The binder in this example covers a mostly helical surface of an HTH merR-type domain-containing protein from Microbacteriaceae. The surface includes charged and hydrophobic side chains and runs into a short loop.

Target sequence: MRIGEVSRRSGVSARSLRYYEQLGLISSERESNGYRRYDDVAVERAIVIQLLFGMDFPREIVTSVLACTGDAPAEAHDALAEQLTRVREDLSARIATLTATRRSIDEFLAERAA

The binder is a nanobody (VHH), with residues numbered sequentially along each chain rather than by an antibody scheme.

Starting nanobody: EVQLVESGGGLVQAGESLRLSCAASGSISGYLLMGWYRQPPGKQREGVAAIFLGINTRYAESVKGRFAISKANAKNTVYLQMNSLRPEDTAVYYCKVWTGSASYWGQGTQVTVSS

In silico complex, binder last:
Amino acid sequence: MRIGEVSRRSGVSARSLRYYEQLGLISSERESNGYRRYDDVAVERAIVIQLLFGMDFPREIVTSVLACTGDAPAEAHDALAEQLTRVREDLSARIATLTATRRSIDEFLAERAA
Amino acid sequence: EVQLVESGGGLVQAGESLRLSCAASGSISGYLLMGWYRQPPGKQREGVAAIFLGINTRYAESVKGRFAISKANAKNTVYLQMNSLRPEDTAVYYCKVWTGSASYWGQGTQVTVSS
Repeated sequence: MRIGEVSRRSGVSARSLRYYEQLGLISSERESNGYRRYDDVAVERAIVIQLLFGMDFPREIVTSVLACTGDAPAEAHDALAEQLTRVREDLSARIATLTATRRSIDEFLAERAA
Repeated sequence: EVQLVESGGGLVQAGESLRLSCAASGSISGYLLMGWYRQPPGKQREGVAAIFLGINTRYAESVKGRFAISKANAKNTVYLQMNSLRPEDTAVYYCKVWTGSASYWGQGTQVTVSS
């Protein structure tokens, strides 16, 4: 399928799809007429890539998630689990910071109301 | 390797409901995609519904509002609730999982909707 159909079916802009291809996260083949053709998994892959970037995962993690599997060898599972544990810890720290900020705002607003 | 077993297909009349189940041989919590595809008679296989990253659901336009995909991680099972079935929904329904580097397909279950 062409990039326009991949974009329509995935909800990912054509600009983002070209960026993902530049990063090596999706692939295409050139047809005899010079146009790029994407395989059926390109739509699914594009959706996952966009979701991972939307979760603020760095590019290295996005690549690792796409390369690893739930049924991959134990070594690959362990490596991905370590990376995801670090992401979980970072997210937990960010949640704690945002929670503290919200509490500070609540205290400020309560003081003004008093 | 992941083995997938679908069940719940059958013959129903238009307007009725069916619930398809897909039991996986292992934990589904780490899969990038769990979904349902269908192949109508004489047509190419098409996507129906999918769960991405365990939380994001997507549906084909022709089934939005009628079908619902869900999962039960404790049972390693993905479901497709199909309501208000139409003759156009007649197809072999396949379960698929994508682990990031490999996809695995079930053998399929026939759904036939008579008018």

All structures and changes in binding are computed from predicted interfaces, and none is measured. Each candidate is made from the current lead and compared with it. The first lead is the starting nanobody, which the model cannot place on the target with confidence. Mutations always refer to the binder.

## Candidate 1: F52G/A102Y

F52G removes an aromatic side chain from CDR2, and A102Y adds one to CDR3. Neither original residue has reliable contacts to describe. The pair is disfavored by the calculation and is dropped. Its placement is also uncertain, so the structure offers no explanation.

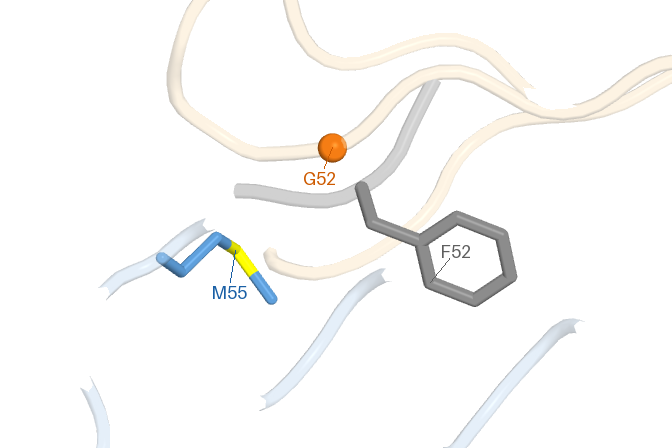
F52G near target M55, with the old binder overlaid on the new pose; in the close-ups, old side chains are gray, new ones orange and target residues blue. In every panel, a dashed line is a polar contact in that particular model; the text goes by what most predictions agree on, which may be fewer bonds.

## Candidate 2: F52Y

F52Y adds a hydroxyl to the same CDR2 ring, whose partners are still unknown. This candidate is expected to be a stronger binder and becomes the current lead. A well-defined complex emerges, with Y52 against target E44, I47, V48 and L51. Tyrosine may suit this boundary between charged and hydrophobic surface, although no hydrogen bond is seen for its hydroxyl.

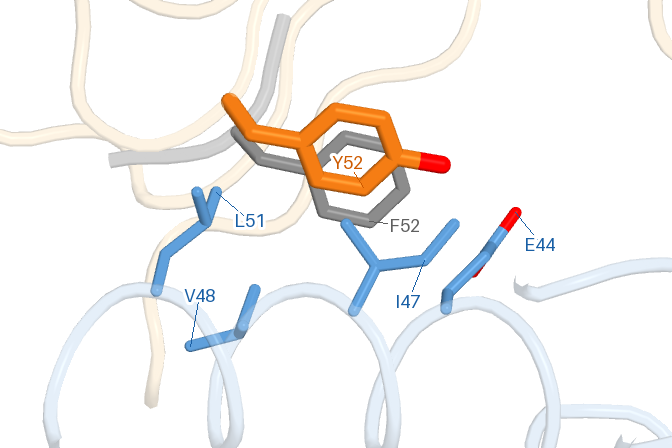
F52Y with target E44, I47, V48 and L51.

## Candidate 3: L53R

L53 in CDR2 rests on target V48, L51 and L52, and L53R replaces it with a long, positively charged side chain. The change is computed to be highly unfavorable and is rejected. The complex loses its defined orientation, plausibly because this hydrocarbon patch offers nothing to compensate a charge stripped of water.

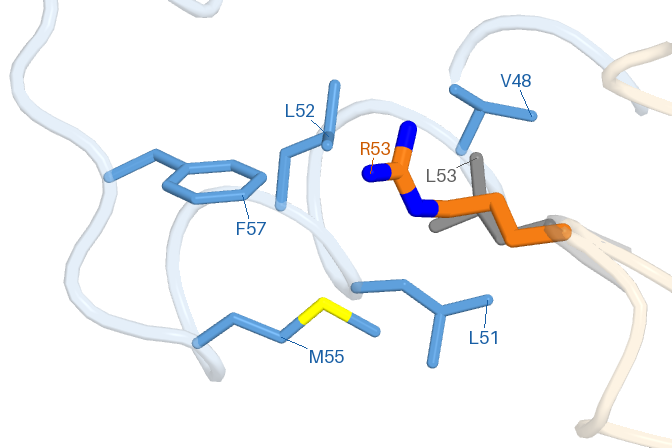
L53R overlaid on the earlier pose, with target V48, L51, L52, M55 and F57.

## Candidate 4: L32E/R58V

L32 in CDR1 grazes target V48 and V65. R58 in CDR2 hydrogen-bonds to the backbone of target S10 and lies against I47. L32E/R58V is far inferior by the score, and the lead stands. No reliable placement remains. An acid near hydrophobic residues and the loss of a hydrogen-bond donor could each contribute.

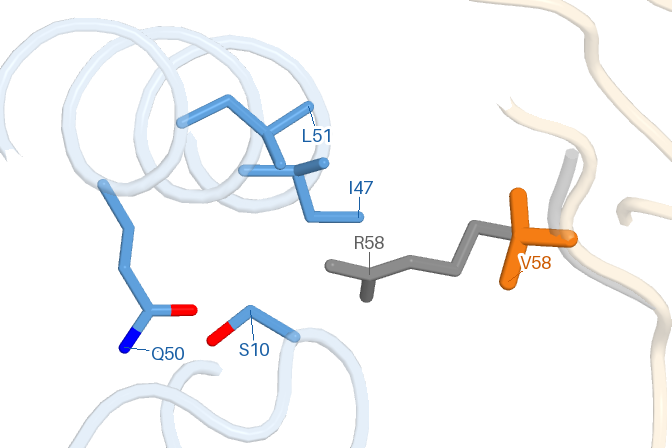
R58V overlaid on the earlier pose, with target S10, I47, Q50 and L51.

## Candidate 5: L53V

L53V shortens the side chain that covers target V48, L51 and L52 while keeping it hydrophobic. The candidate is expected to be a weaker binder and is set aside. Its position on the target is uncertain. Valine may lack the reach or shape to cover the patch as leucine does.

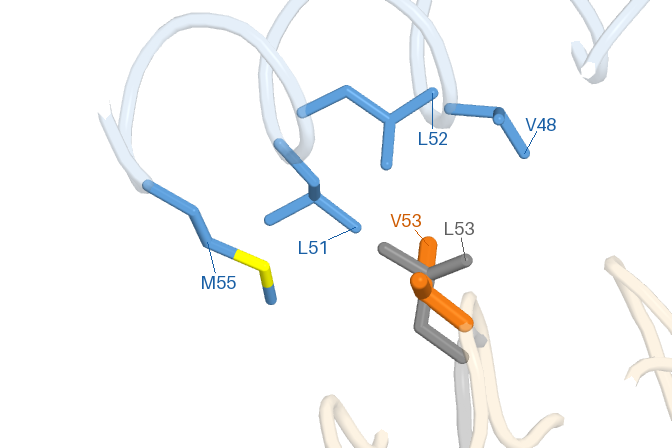
L53V with target V48, L51, L52 and M55.

## Candidate 6: L32D

L32D puts a short acid in place of the leucine that brushes target V48 and V65. The calculation strongly disfavors it, leaving the lead unchanged. The model cannot settle on a complex. Even a lightly contacting position may be too sheltered from water to accept a carboxylate.

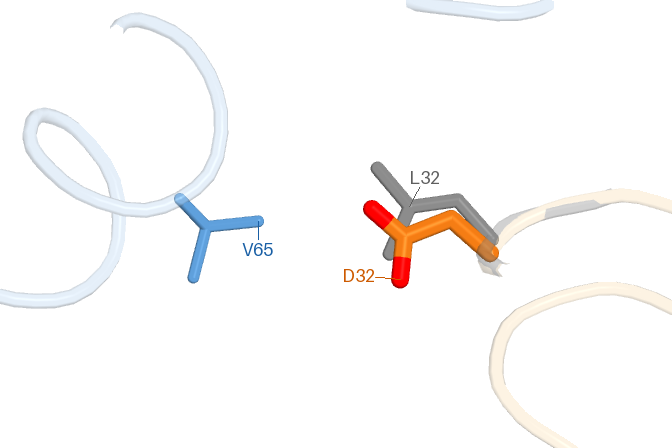
L32D overlaid on the earlier pose, with target V65.

## Candidate 7: L32V/L33F

L32V shrinks the leucine near target V48 and V65, while L33F enlarges its CDR1 neighbor, which leans on target E44. Together they are computed to be very unfavorable and are discarded. The orientation is again unresolved. Both residues remain hydrophobic, so shape is a likely problem, but the two effects cannot be separated.

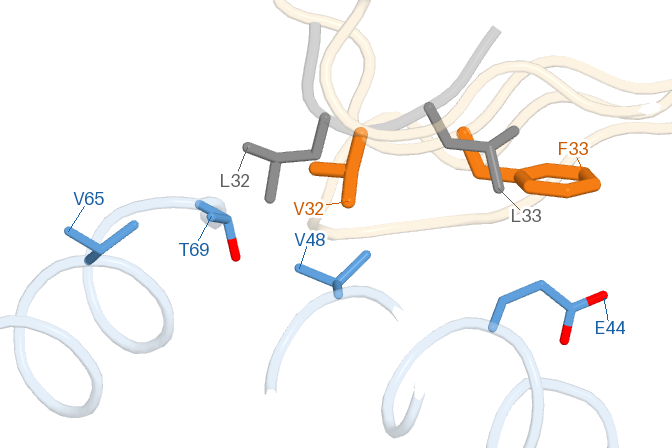
L32V/L33F with target E44, V48, V65 and T69.

## Candidate 8: R58H/S101I

R58H shortens the residue that reaches target S10 and I47. S101I makes a CDR3 serine that touches target T69 larger and nonpolar. The candidate is inferior by the score and goes no further. Its contacts cannot be assigned reliably. Histidine may fall short of the S10 backbone, or isoleucine may crowd the loop.

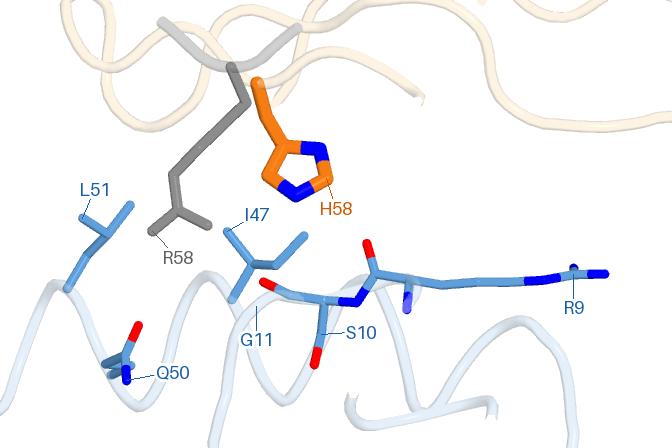
R58H with target R9, S10, G11, I47, Q50 and L51.

## Candidate 9: I55F

I55 in CDR2 makes only glancing contact with target M55, and I55F gives it an aromatic ring. The calculation favors this mutation, which joins F52Y in the current lead. F55 now sits firmly against M55. The ring probably closes a gap, and its flat face is a good partner for methionine's polarizable sulfur.

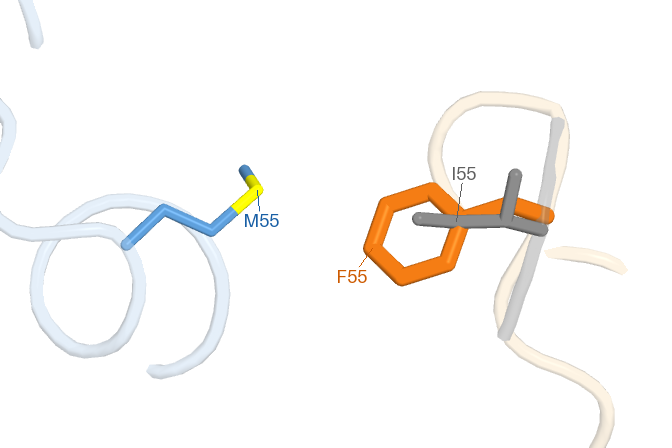
I55F with target M55.

## Candidate 10: R58M

R58M retains a long, flexible side chain where arginine meets target I47 and the S10 backbone, but removes the charge. A much weaker binder is expected, so R58 stays. The predicted complex becomes ill-defined. Methionine could in principle cover I47 but cannot donate the hydrogen bond, which suggests that arginine's polar end matters in this arrangement.

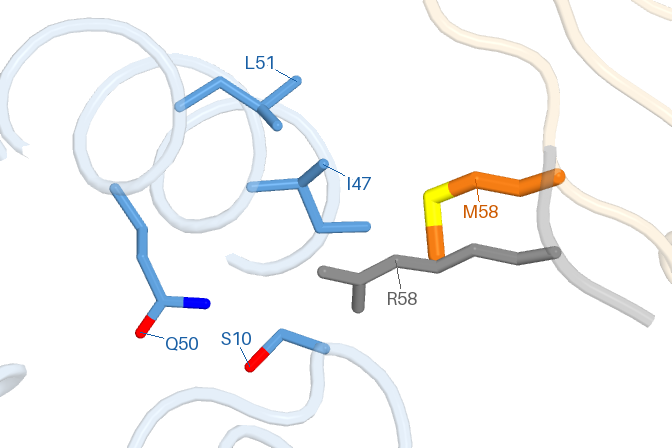
R58M with target S10, I47, Q50 and L51.

## Candidate 11: Y52I/R58T

In the current lead, Y52 lies across target E44, I47 and L51, while R58 contacts S10 and I47. Y52I/R58T makes both shorter and branched near the backbone. The combination is heavily disfavored by the calculation and is not kept. It has no dependable orientation, perhaps because both residues that cover I47 lose reach at once.

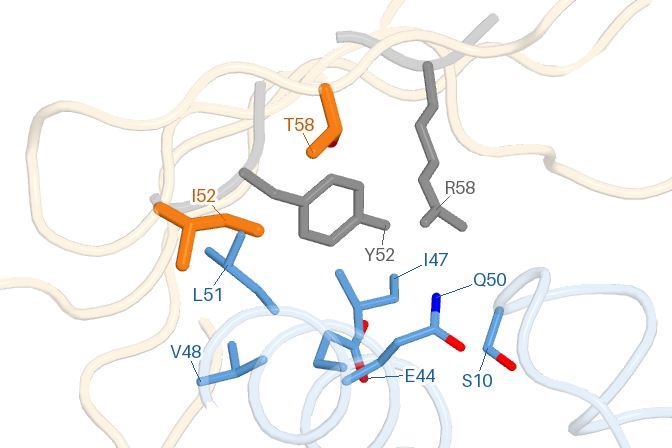
Y52I/R58T with target S10, E44, I47, V48, Q50 and L51.

## Candidate 12: F55Y/G100A

F55Y adds a hydroxyl to the ring on target M55. G100A adds a methyl to a CDR3 glycine that skims target R45 and T69. By the score, this candidate is greatly inferior, and the lead is retained. Its placement is unreliable. The hydroxyl may lack a partner, or alanine may hinder a backbone shape that glycine allows.

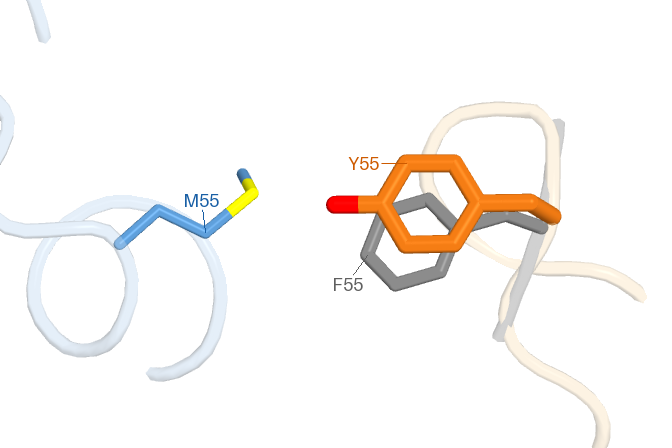
F55Y overlaid on the earlier pose, with target M55.

## Candidate 13: R58L

R58L offers a branched hydrocarbon in place of the arginine contacting target S10 and I47. It is computed to be strongly unfavorable and is abandoned. As with methionine, the model finds no convincing complex. These single mutations together suggest that hydrophobic bulk cannot replace arginine in this lead.

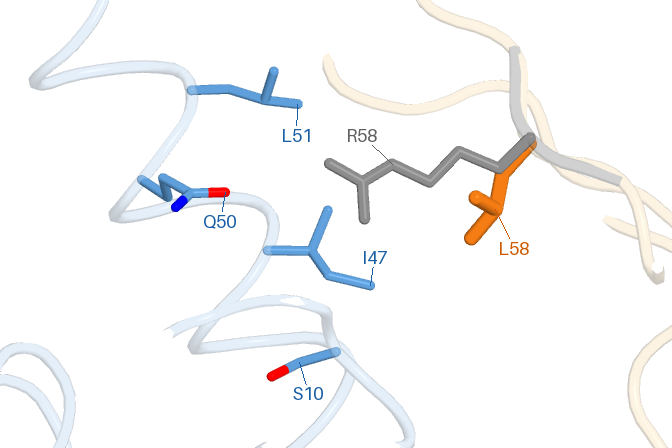
R58L overlaid on the earlier pose, with target S10, I47, Q50 and L51.

## Candidate 14: L33S

L33 presses against target E44, and L33S makes it small and polar. The result is superior by the score, so S33 is carried forward. Serine hydrogen-bonds to E44, while the bond from binder framework residue Y37 to E44 is lost. Since one bond replaces another, the benefit may come from removing a hydrocarbon from beside the carboxylate.

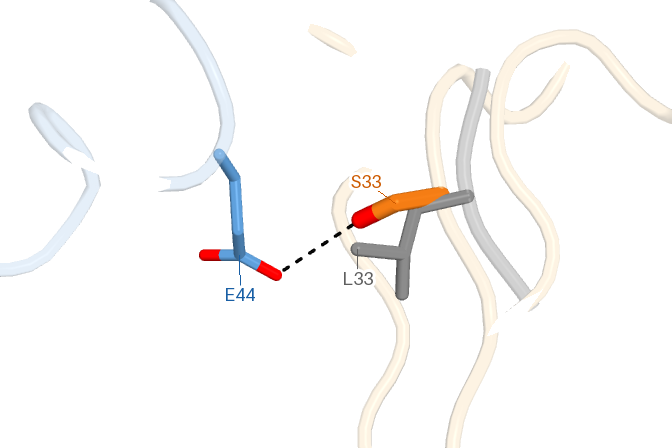
L33S with target E44.

## Candidate 15: L53I

L53I keeps the size and hydrophobicity of the residue on target V48, L51 and L52, but moves its branch toward the backbone. The candidate is expected to be a far weaker binder, and leucine remains. The complex is no longer well defined. Isoleucine fares even worse against its lead than valine did, which points to leucine's particular shape rather than size alone.

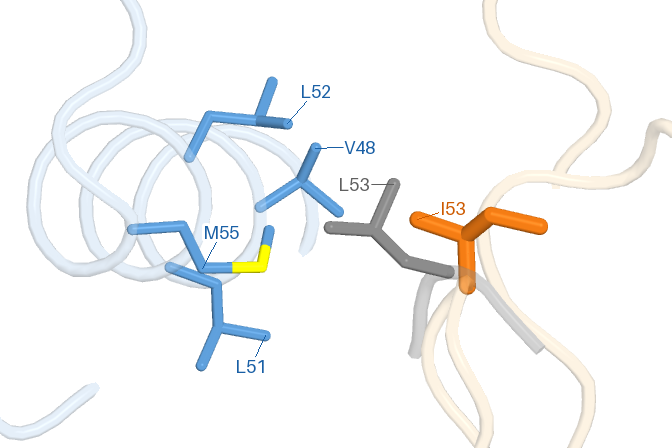
L53I overlaid on the earlier pose, with target V48, L51, L52 and M55.

## Candidate 16: W98I/T99S

W98 in CDR3 spreads over target V41, E44, R45 and V48, and T99 just reaches target T69. W98I/T99S reduces both side chains. The pair is computed to be favorable and enters the current lead.

The binder shifts on the target. I98 contacts V41 and E44, S99 still only brushes T69, and binder L32 settles onto target E44, R45 and V48. Binder L53 leaves target L51, and binder R58 loses both its S10 bond and its I47 contact. Removing the large indole may make room for L32, though neither mutation is tested alone. The S10 bond is evidently dispensable in this new arrangement.

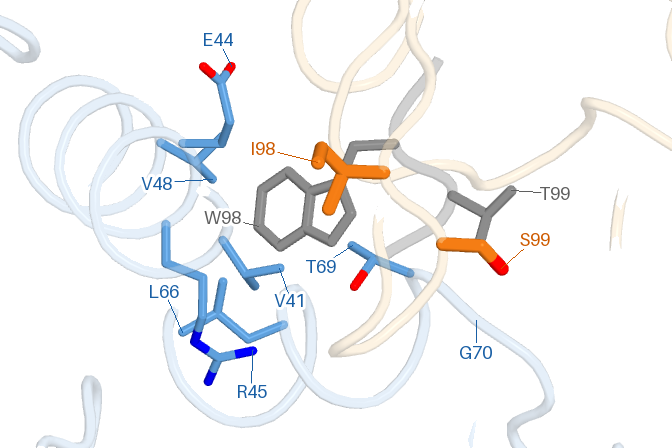
W98I/T99S with target V41, E44, R45, V48, L66, T69 and G70.

## Candidate 17: S99R/S101N

S99 lightly touches target T69, and S101 now lightly touches target V41. S99R/S101N lengthens both, adding a positive charge and an amide. A stronger binder is expected, and this candidate becomes the current lead.

R99 lies along target G70 and forms a salt bridge with D71, while N101 hydrogen-bonds to target R45. Elsewhere, binder K96 pairs with target E44, binder R58 returns to I47, and binder S33 loses its bond to E44. Longer polar side chains appear to reach partners that the serines could not, although the gain belongs to the pair.

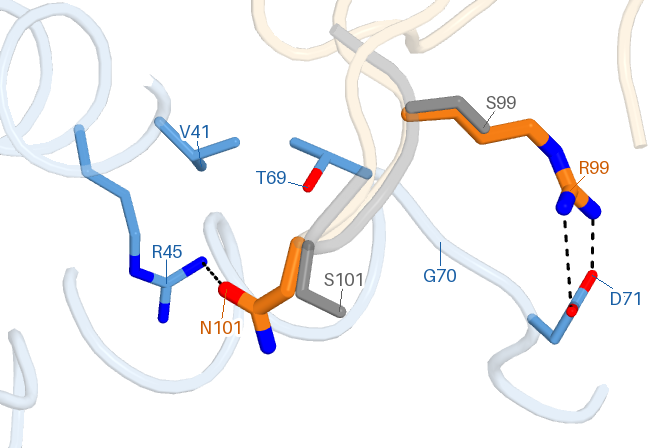
S99R/S101N with target V41, R45, T69, G70 and D71.

## Candidate 18: G30T/R58F

G30 in CDR1 sits at the fringe of target C68 and T69, and R58 rests on target I47. G30T/R58F is disfavored by the calculation, so the lead holds. T30 makes only faint contact with C68, T69 and H77, and F58 finds no consistent partner. Binder S33 regains its bond to target E44. Losing the I47 contact or glycine's flexibility may outweigh that recovery.

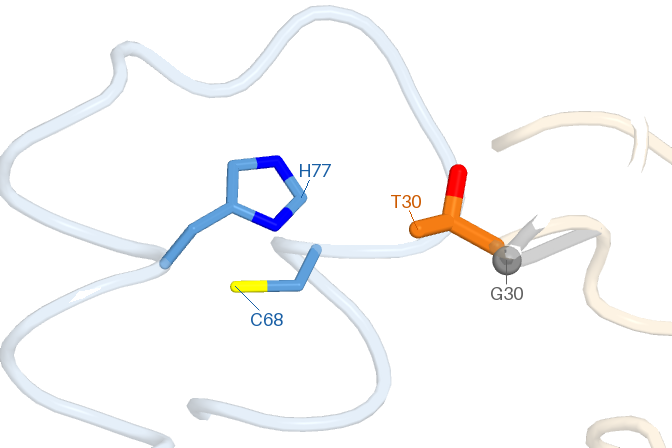
G30T with target C68 and H77.

## The resulting design

The best design overall is candidate 17, which carries L33S/F52Y/I55F/W98I/T99R/S101N relative to the start. It is expected to be a far stronger binder than the starting nanobody, and its interface is predicted with confidence.

Final nanobody: EVQLVESGGGLVQAGESLRLSCAASGSISGYLSMGWYRQPPGKQREGVAAIYLGFNTRYAESVKGRFAISKANAKNTVYLQMNSLRPEDTAVYYCKVIRGNASYWGQGTQVTVSS

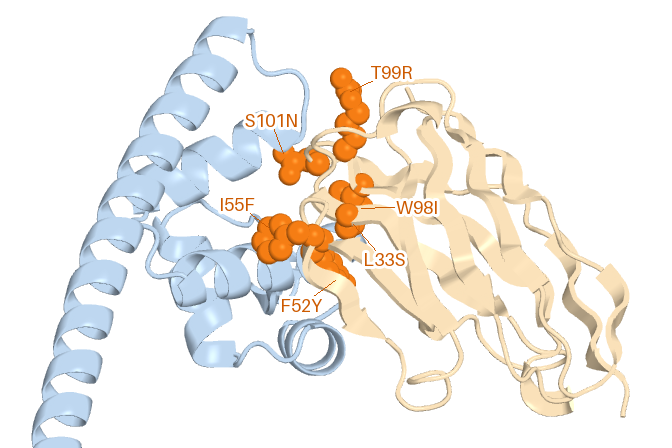
The final complex, with the target pale blue, the binder pale orange and the side chains that differ from the start shown as orange spheres.

## What the predictions favor

On the target's hydrophobic patch, the predictions favor closely fitted nonpolar and aromatic side chains. Binder Y52 spans target E44, I47 and V48, L53 covers V48, L52 and V65, and F55 covers L51 and M55. Binder N56 adds contact with target L51, and R58 with I47. Binder L32 lies across target E44, R45, V48 and T69, while the compact I98 meets V41 and E44.

Around the patch, they favor complementary polar groups. Binder K96 forms salt bridges with target D40 and E44, and Y37 again hydrogen-bonds to E44 in the final model. Serine is preferred to leucine at binder position 33, although its own hydrogen bond comes and goes. In CDR3, R99 pairs with target D71, N101 bonds to R45, and G100 makes a backbone-to-backbone hydrogen bond with T69.

The predictions argue against an acid at binder position 32 and against arginine, valine or isoleucine at 53. No candidate that replaces R58 is favored, though only methionine and leucine are tested alone, both before the binder shifts. Mutations seen only in disfavored pairs, such as F55Y and G100A, call for caution but remain individually untested.